The target is a DUF6894 domain-containing protein from Sphingomonadaceae, possibly a single domain of it.

Target sequence: MPRYFFHLHECGTITPDVEGQELLDDSAAQVEALRLARNIMAGEIEGGRLCLLCRIEVHDAQGTMVMAMPFKDAVVVTGL

Starting nanobody: EVQLLESGGGEVQPGGSLRLSCAASGFTFSDATLSWYRQAPGKQREWVSVIGSSGKTEYAESVKGRFTISRDNAKNTLYLQMSSLRAEDTAVYYCAKREQTIGYLRIYWGQGTLVTVKP

Predicted structure:
């Protein structure tokens, strides 16, 4: 299975994923990026914070960006 | 339970060196992806360096060539060797563990150790 890397971009800093994760294809990587973004945001909310400017960049094993998942696109915000 | 305990912080002159340590427990250290972050007063926490289970390393551009991350799997200890320190390196330094599985990504944090670079 292809290996995908989920790099976290937080307000001007990048936390690289140096291990990666084997997934079936690009569509599986997109689903995973959405789940990871939501999981990170849930942890931030437990700490009383949320940064919608963050994103996950998904790269393949060749270093090519497959997609980006902005946190703001991973959720629907209402009541503002 | 994941536990990360930093030490080795202190005051140092510009151009000086310090070595930070992080004693880890509660997980299989040799399998873990481990990182250093820092937070200067009034700023957001920023990533500094990472070391994977294979020993692969990456560094933030601002510290590349001056800082060296390493791990001792026999001692369950992560290190950050800092040299050529500058005033802008003043921050609380945090040890962190990236835990990632399908649908799950959490970063576990230590309590931090203060590094102050004084003129």
């Amino acid at each position: 299975m292809p290996r995908y890397f989920f790099h976290l971009h937080e307000c001007g800093t990048i936390t690289p994923d140096v291990e990666g994760q084997e997934l079936l294809d690009d569509s599986a990587a997109q689903v995973e990026a959405l789940r990871l973004a939501r999981n990170i945001m849930a942890g931030e909310i437990e700490g009383g914070r949320l940064c919608l400017l963050c994103r996950i960049e998904v790269h393949d094993a060749q270093g090519t960006m497959v997609m980006a998942m902005p946190f703001k696109d991973a959720v629907v915000v209402t009541g503002l | 339970e994941v536990q990360l305990l930093e030490s080795g912080g202190g005051e140092v002159q510009p151009g000086g060196s310090l070595r930070l340590s992080c004693a880890a427990s509660g997980f299989t250290f040799s399998d873990a992806t481990l990182s250093w972050y820092r937070q200067a007063p009034g700023k957001q926490r920023e990533w500094v360096s990472v070391i994977g289970s294979s020993g692969k390393t990456e560094y933030a551009e601002s510290v590349k060539g001056r800082f060296t991350i390493s791990r001792d799997n026999a001692k369950n200890t992560l290190y950050l060797q800092m040299s050529s320190l500058r005033a802008e390196d003043t921050a609380v330094y945090y040890c962190a563990k990236r835990e990632q599985t399908i649908g799950y990504l959490r970063i576990y944090w230590g309590q931090g150790t203060l590094v102050t670079v004084k003129p």

The site combines a strand and adjoining loops, including target Thr13 to Glu19 and Gln21, with a helical face bearing Glu32, Leu36, Asn39 and Ile40. The nanobody's framework, CDR1 and CDR2 meet the strand and loops, while CDR3 also reaches the helix. Numbering is sequential along each chain, with no antibody scheme. All structures and binding effects here are computed, not measured.

## Candidate 1: position 103

The edit Gly103→His replaces a CDR3 glycine whose backbone hydrogen-bonds to target Glu32. The result is a large predicted loss, and the starting design remains the running best. The variant cannot be placed reliably on the target. Histidine may crowd the helix or disfavor a backbone shape that glycine allows.

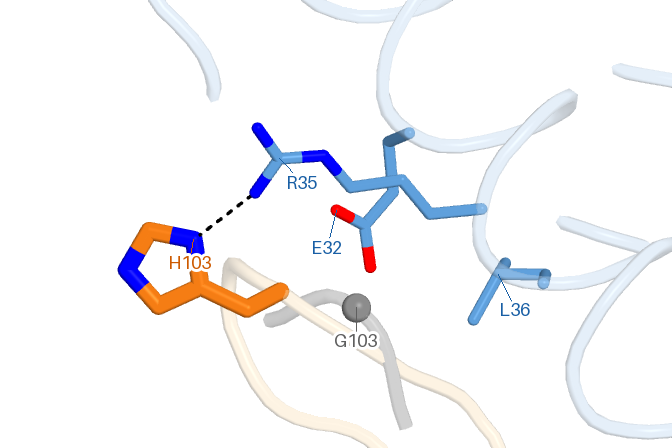
Gly103→His, with the old residue in gray, the new in orange, and target Glu32, Arg35 and Leu36 in blue. In every panel, a dashed line is a polar contact in that particular model; the text follows the consensus of the predictions, so the two can differ.

## Candidate 2: positions 52 and 100

Gly52→Trp in CDR2 accompanies Gln100→Ile in CDR3. The glycine grazes target Val18 and Glu19, and the glutamine brushes target Phe6, Asp17, Gln21 and Leu36. The modelled interface deteriorates sharply, leaving no dependable binding arrangement. Bulk at 52 or lost polarity at 100 could be responsible.

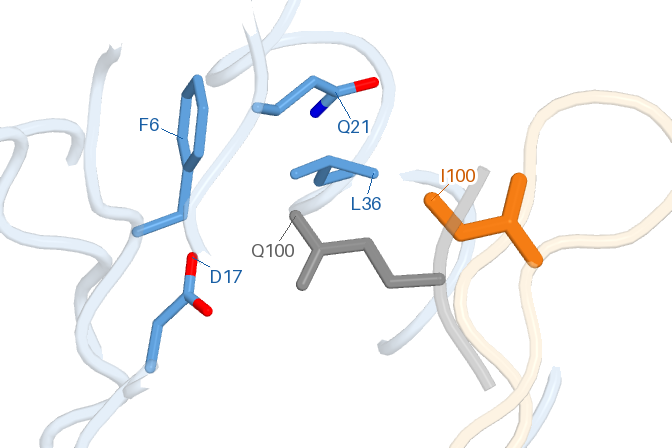
Gln100→Ile, laid onto the earlier design's pose, beside target Phe6, Asp17, Gln21 and Leu36.

## Candidate 3: position 105

Leu105→Lys alters a CDR3 residue that rests against target Ile40 and hydrogen-bonds through its backbone to target Asn39. A large predicted loss follows, and the binder's placement becomes uncertain. A charge is probably unwelcome on this nonpolar part of the helix.

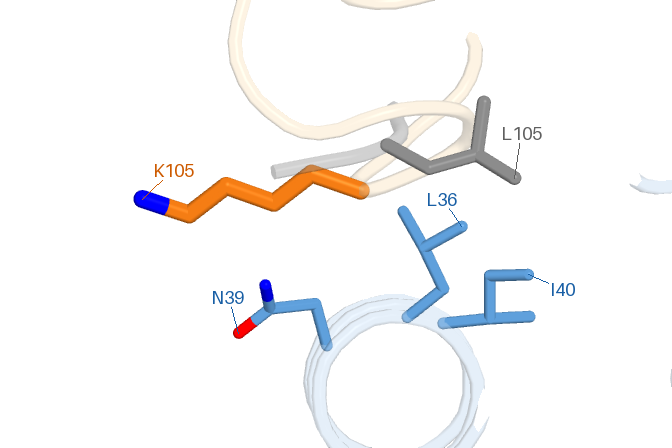
Leu105→Lys near target Leu36, Asn39 and Ile40.

## Candidate 4: positions 105 and 106

Leu105→Asp replaces the same leucine, while Arg106→Gln changes a neighbor that skims target Asn39, Gly43 and Glu46. The modelled interface deteriorates, and no trustworthy contacts emerge. With either charge at 105 faring poorly, lost hydrophobic packing is a plausible cause, though the effect of Gln106 is not isolated.

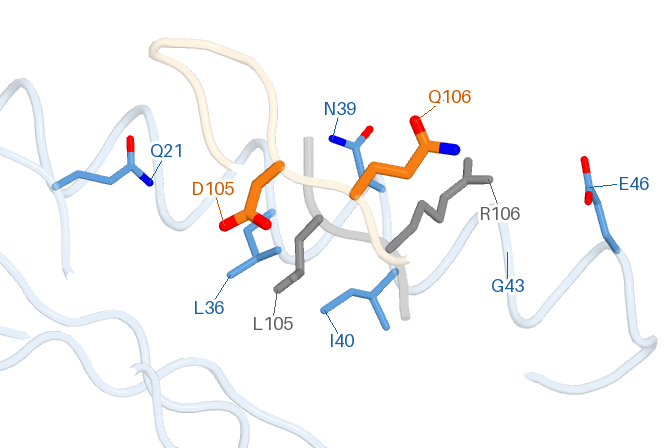
Leu105→Asp and Arg106→Gln with target Leu36, Asn39, Ile40, Gly43 and Glu46.

## Candidate 5: positions 58 and 100

Glu58→Leu changes a CDR2 residue lying against target Val18, and Gln100→Arg replaces the glutamine loosely held near target Gln21 and Leu36. The pair gives a predicted gain and becomes the running best.

Leu58 covers target Pro16 as well as Val18, and Arg100 forms a salt bridge with target Glu32 while leaning on Leu36. Elsewhere, binder Lys56 meets target Val18, binder Arg98 trades a hydrogen bond to the target's Phe6 backbone for a salt bridge with Asp17, and binder Ser53 loses a hydrogen bond to target Glu19. Both edits appear to match their surroundings, so neither can take sole credit.

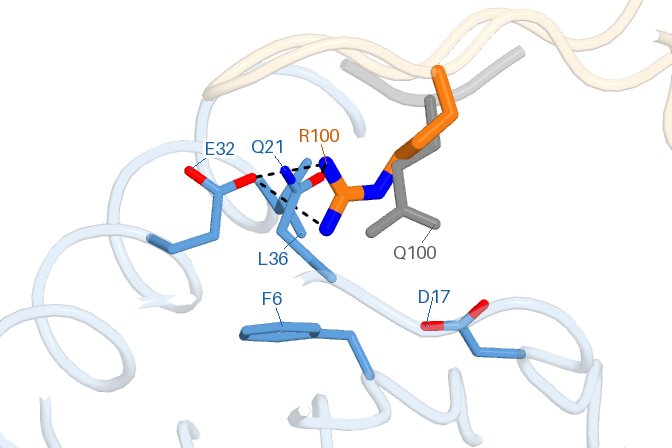
Gln100→Arg among target Phe6, Asp17, Gln21, Glu32 and Leu36.

## Candidate 6: positions 103 and 105

Gly103→Leu and Leu105→Asp replace the binder's glycine bonded to target Glu32 and its leucine on target Ile40. The predicted loss is large, with no settled placement for the binder. Crowding at 103 may compound the cost of a charge at 105.

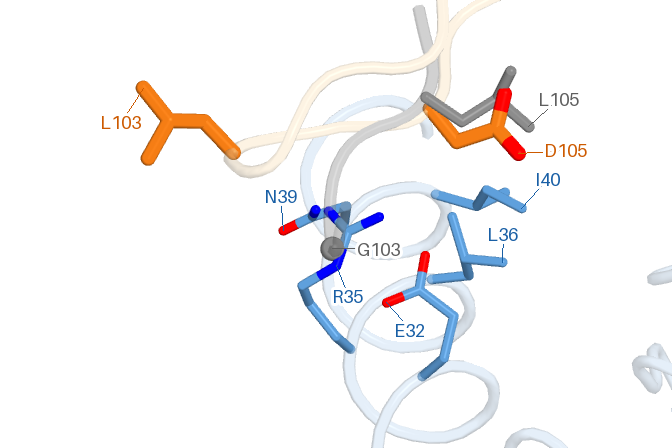
Gly103→Leu and Leu105→Asp beside target Glu32, Arg35, Leu36, Asn39 and Ile40.

## Candidate 7: position 100

Arg100→Ile exchanges the arginine that pairs with target Glu32 and contacts Leu36 for a branched hydrocarbon. The modelled interface deteriorates severely, and its geometry is no longer reliable. Isoleucine presumably lacks the reach and polar tip needed here.

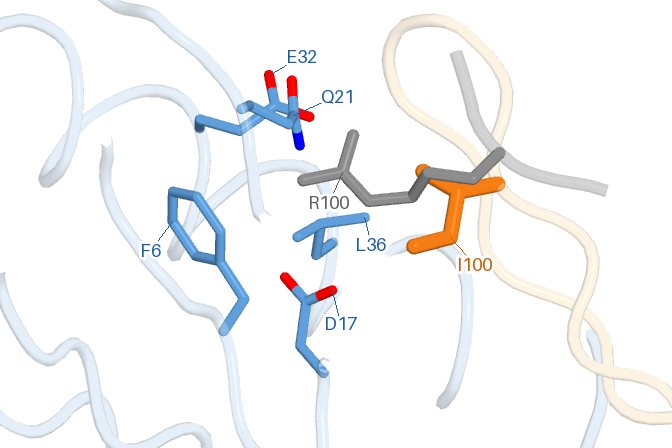
Arg100→Ile with target Phe6, Asp17, Gln21, Glu32 and Leu36.

## Candidate 8: position 98

Arg98→Leu replaces a CDR3 arginine that lies against target Asp17, forms a salt bridge with it and hydrogen-bonds to the backbone of Pro16. A large predicted gain makes this the running best.

Leu98 sits against target Thr15. Binder Arg100 leaves target Glu32 and Leu36 to hydrogen-bond with the backbone of Phe6, Thr15 and Pro16, while binder Thr33 loses its bond to target Glu19. The nearby arginines may have been competing for one polar site, in which case giving up a salt bridge can benefit the whole interface.

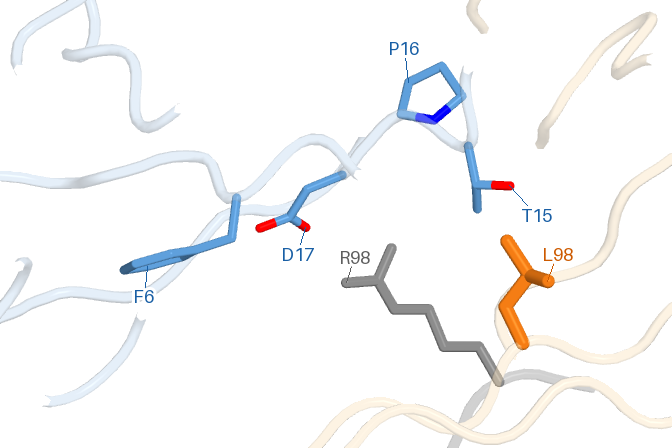
Arg98→Leu beside target Phe6, Thr15, Pro16 and Asp17.

## Candidate 9: positions 58 and 106

Leu58→Trp enlarges the residue over target Pro16 and Val18, and Arg106→His changes one that currently has no persistent target contact. Together they bring a large predicted loss. Trp58 keeps the leucine's partners and adds target His7, while His106 stays unengaged, so the contacts do not explain the result.

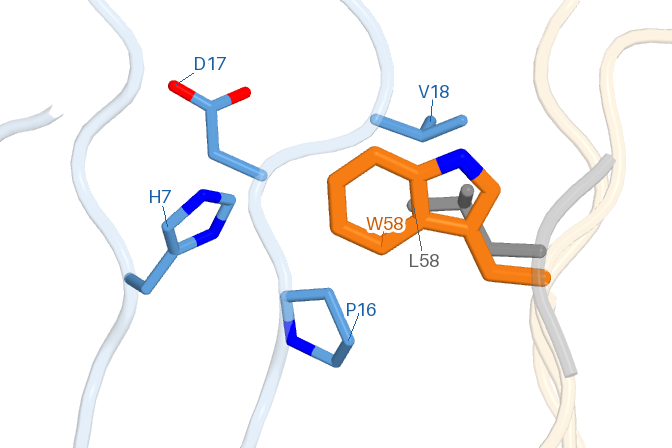
Leu58→Trp near target His7, Pro16, Asp17 and Val18.

## Candidate 10: positions 52 and 102

Gly52→Lys and Ile102→Lys alter residues in light contact with the target, the first at Val18 and Glu19, the second at Gln21 and Glu32. The modelled interface deteriorates greatly, and no credible complex emerges. Despite the nearby acids, lysine may be too large for position 52, although either edit could be at fault.

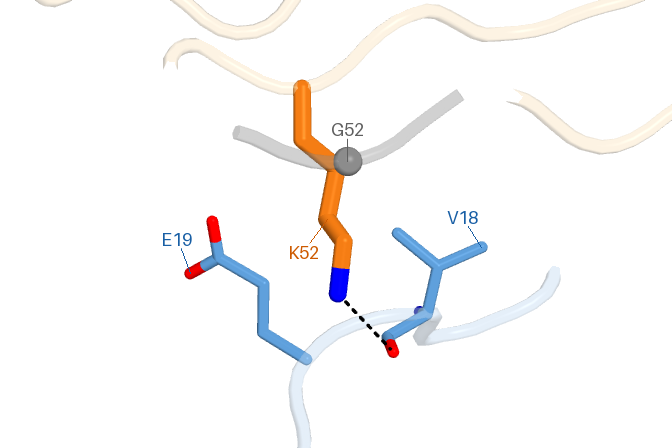
Gly52→Lys next to target Val18 and Glu19.

## Candidate 11: positions 52 and 56

Gly52→Ser adds a small side chain beside target Val18 and Glu19, and Lys56→Arg changes a CDR2 residue resting on that valine. The outcome is a predicted loss. Both new residues contact target Val18, and binder Thr33 regains its bond to target Glu19, but binder Arg100 loses its bond to the backbone of target Pro16. Even serine may nudge the binder out of position, though Arg56 could contribute.

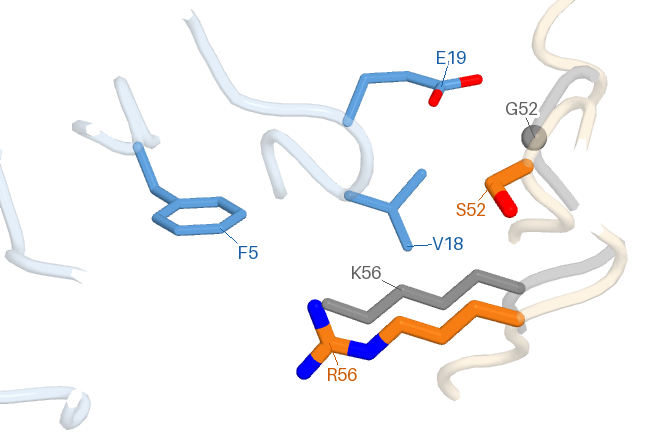
Gly52→Ser and Lys56→Arg with target Phe5, Val18 and Glu19.

## Candidate 12: position 101

Thr101→Ser removes a methyl group from a CDR3 residue that only grazes target Glu32. The modelled interface improves, and the edit joins the running best. Serine makes the same marginal contact, which leaves the gain unexplained; an effect on loop shape is one possibility.

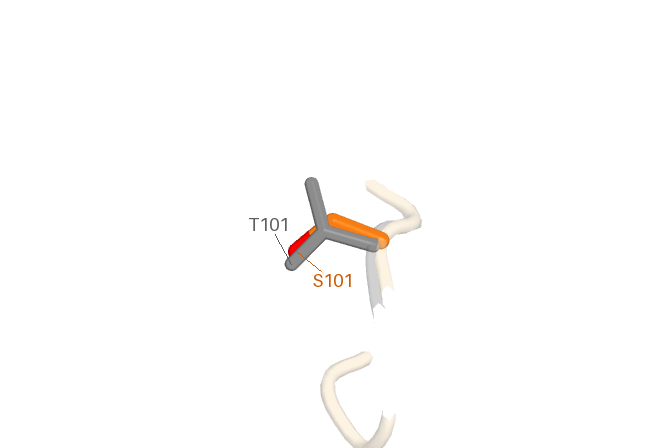
Thr101→Ser, with no target residue near enough to be drawn.

## Candidate 13: position 50

Val50→Tyr puts an aromatic ring at a CDR2 position that abuts target Val18. This produces a predicted loss. Tyr50 keeps that contact and hydrogen-bonds to target Glu19, and new contacts appear at target Thr13 and Leu8. However, backbone hydrogen bonds vanish between binder Trp47 and target Thr13, and from binder Ser53 and Ser54 to target Glu19. The larger ring probably shifts the binder along the strand and loop.

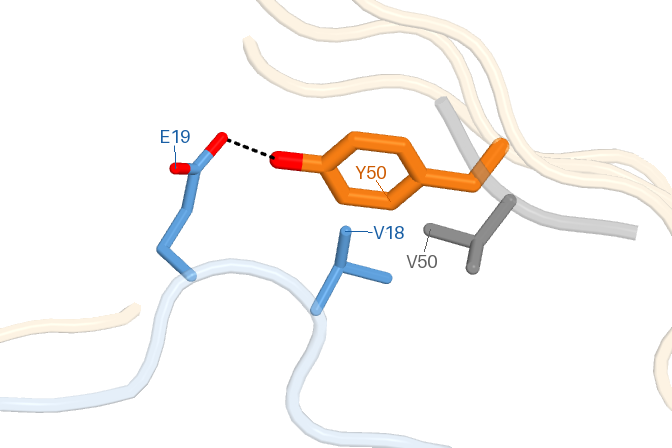
Val50→Tyr beside target Val18 and Glu19.

## Candidate 14: position 52

Gly52→His changes only the glycine that skirts target Val18 and Glu19. The modelled interface deteriorates steeply. His52 presses against both residues and binder Leu105 reaches target Leu8, but binder Ser53 and Ser54 lose hydrogen bonds to target Glu19. A side chain at 52 seems to obstruct the close approach of CDR2, consistent with the tryptophan, lysine and serine candidates.

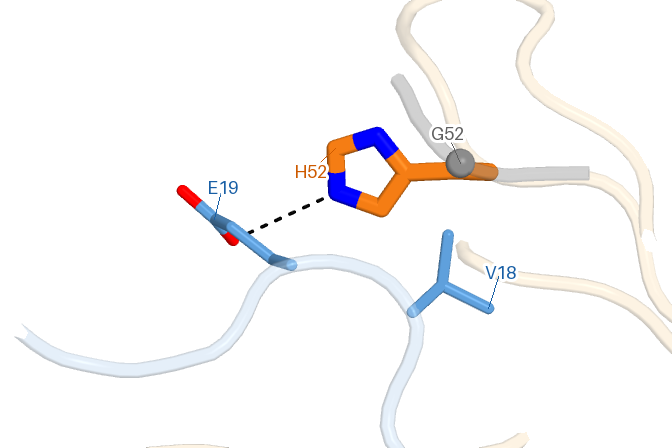
Gly52→His with target Val18 and Glu19.

## Candidate 15: positions 98 and 102

Leu98→Phe enlarges the residue on target Thr15, and Ile102→Pro replaces one at the fringe of target Gln21 and Glu32. There is a predicted gain, and both edits are carried forward.

Each new residue keeps its predecessor's contacts. Binder Arg100 releases the backbone of target Phe6, hydrogen-bonds to Gln21 and recovers its salt bridge with Glu32. Hydrogen bonding to target Glu19 shifts from binder Ser54 to Ser53. The ring may pack better, or proline may steady CDR3, but their contributions cannot be separated.

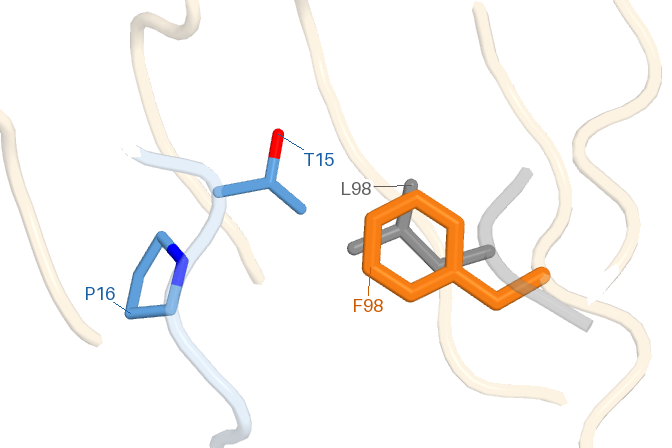
Leu98→Phe near target Thr15 and Pro16.

## Candidate 16: positions 100 and 104

Arg100→Lys changes the residue engaging target Gln21, Glu32 and Leu36, while Tyr104→Val shrinks one lying on target Asn39. The candidate suffers a large predicted loss. Lys100 pairs with target Asp17 instead, and although Val104 still touches target Asn39, binder Arg106 loses the hydrogen bonds it makes to that residue in the running best. Lysine may be unable to reproduce arginine's network, or valine may unsettle the loop.

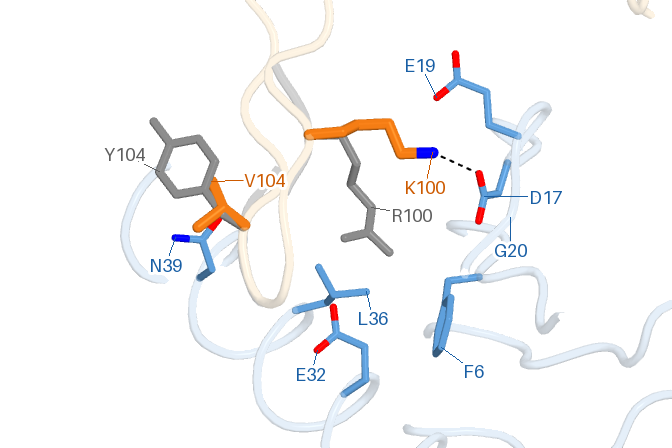
Arg100→Lys and Tyr104→Val with target residues including Asp17, Glu32, Leu36 and Asn39.

## The resulting design

The overall best is candidate 15, a large predicted gain over the start with a confidently modelled interface. It carries Glu58→Leu, Arg98→Phe, Gln100→Arg, Thr101→Ser and Ile102→Pro.

Final sequence: EVQLLESGGGEVQPGGSLRLSCAASGFTFSDATLSWYRQAPGKQREWVSVIGSSGKTLYAESVKGRFTISRDNAKNTLYLQMSSLRAEDTAVYYCAKFERSPGYLRIYWGQGTLVTVKP

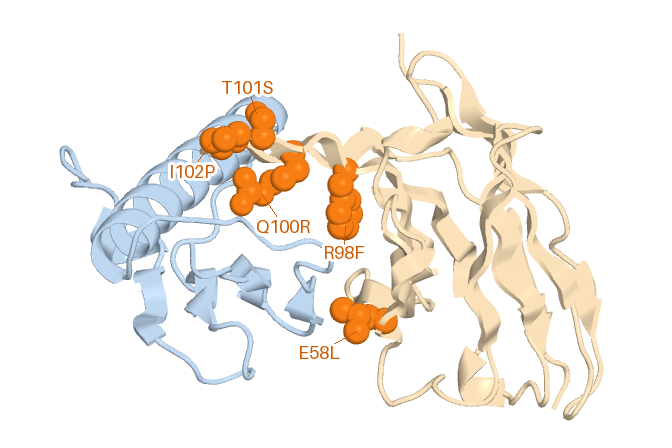
The final complex, with the target in pale blue, the binder in pale orange and side chains that differ from the start as orange spheres.

Along the target's strand and loop, the predictions favor nonpolar binder side chains: leucine or phenylalanine at 98 against target Thr15, Leu58 over target Pro16 and Val18, and a compact Val50. Hydrogen bonds frame this patch, from binder Tyr37 to target Thr15, from the binder's Trp47 backbone to target Thr13, and from binder Thr33 and Ser53 to target Glu19.

Toward the helix, they favor arginine at binder position 100, spanning target Gln21, Glu32 and Leu36, and leucine at 105 on target Ile40. Binder Tyr104 and Arg106 engage target Asn39. Binder Ser101 and Pro102 hardly meet the target and may serve loop shape instead.

The predictions also favor keeping glycine at binder positions 52 and 103. They argue against a charge at 105, isoleucine at 100, arginines at both 98 and 100, and added bulk in CDR2, where a new contact can come at the expense of existing backbone hydrogen bonds.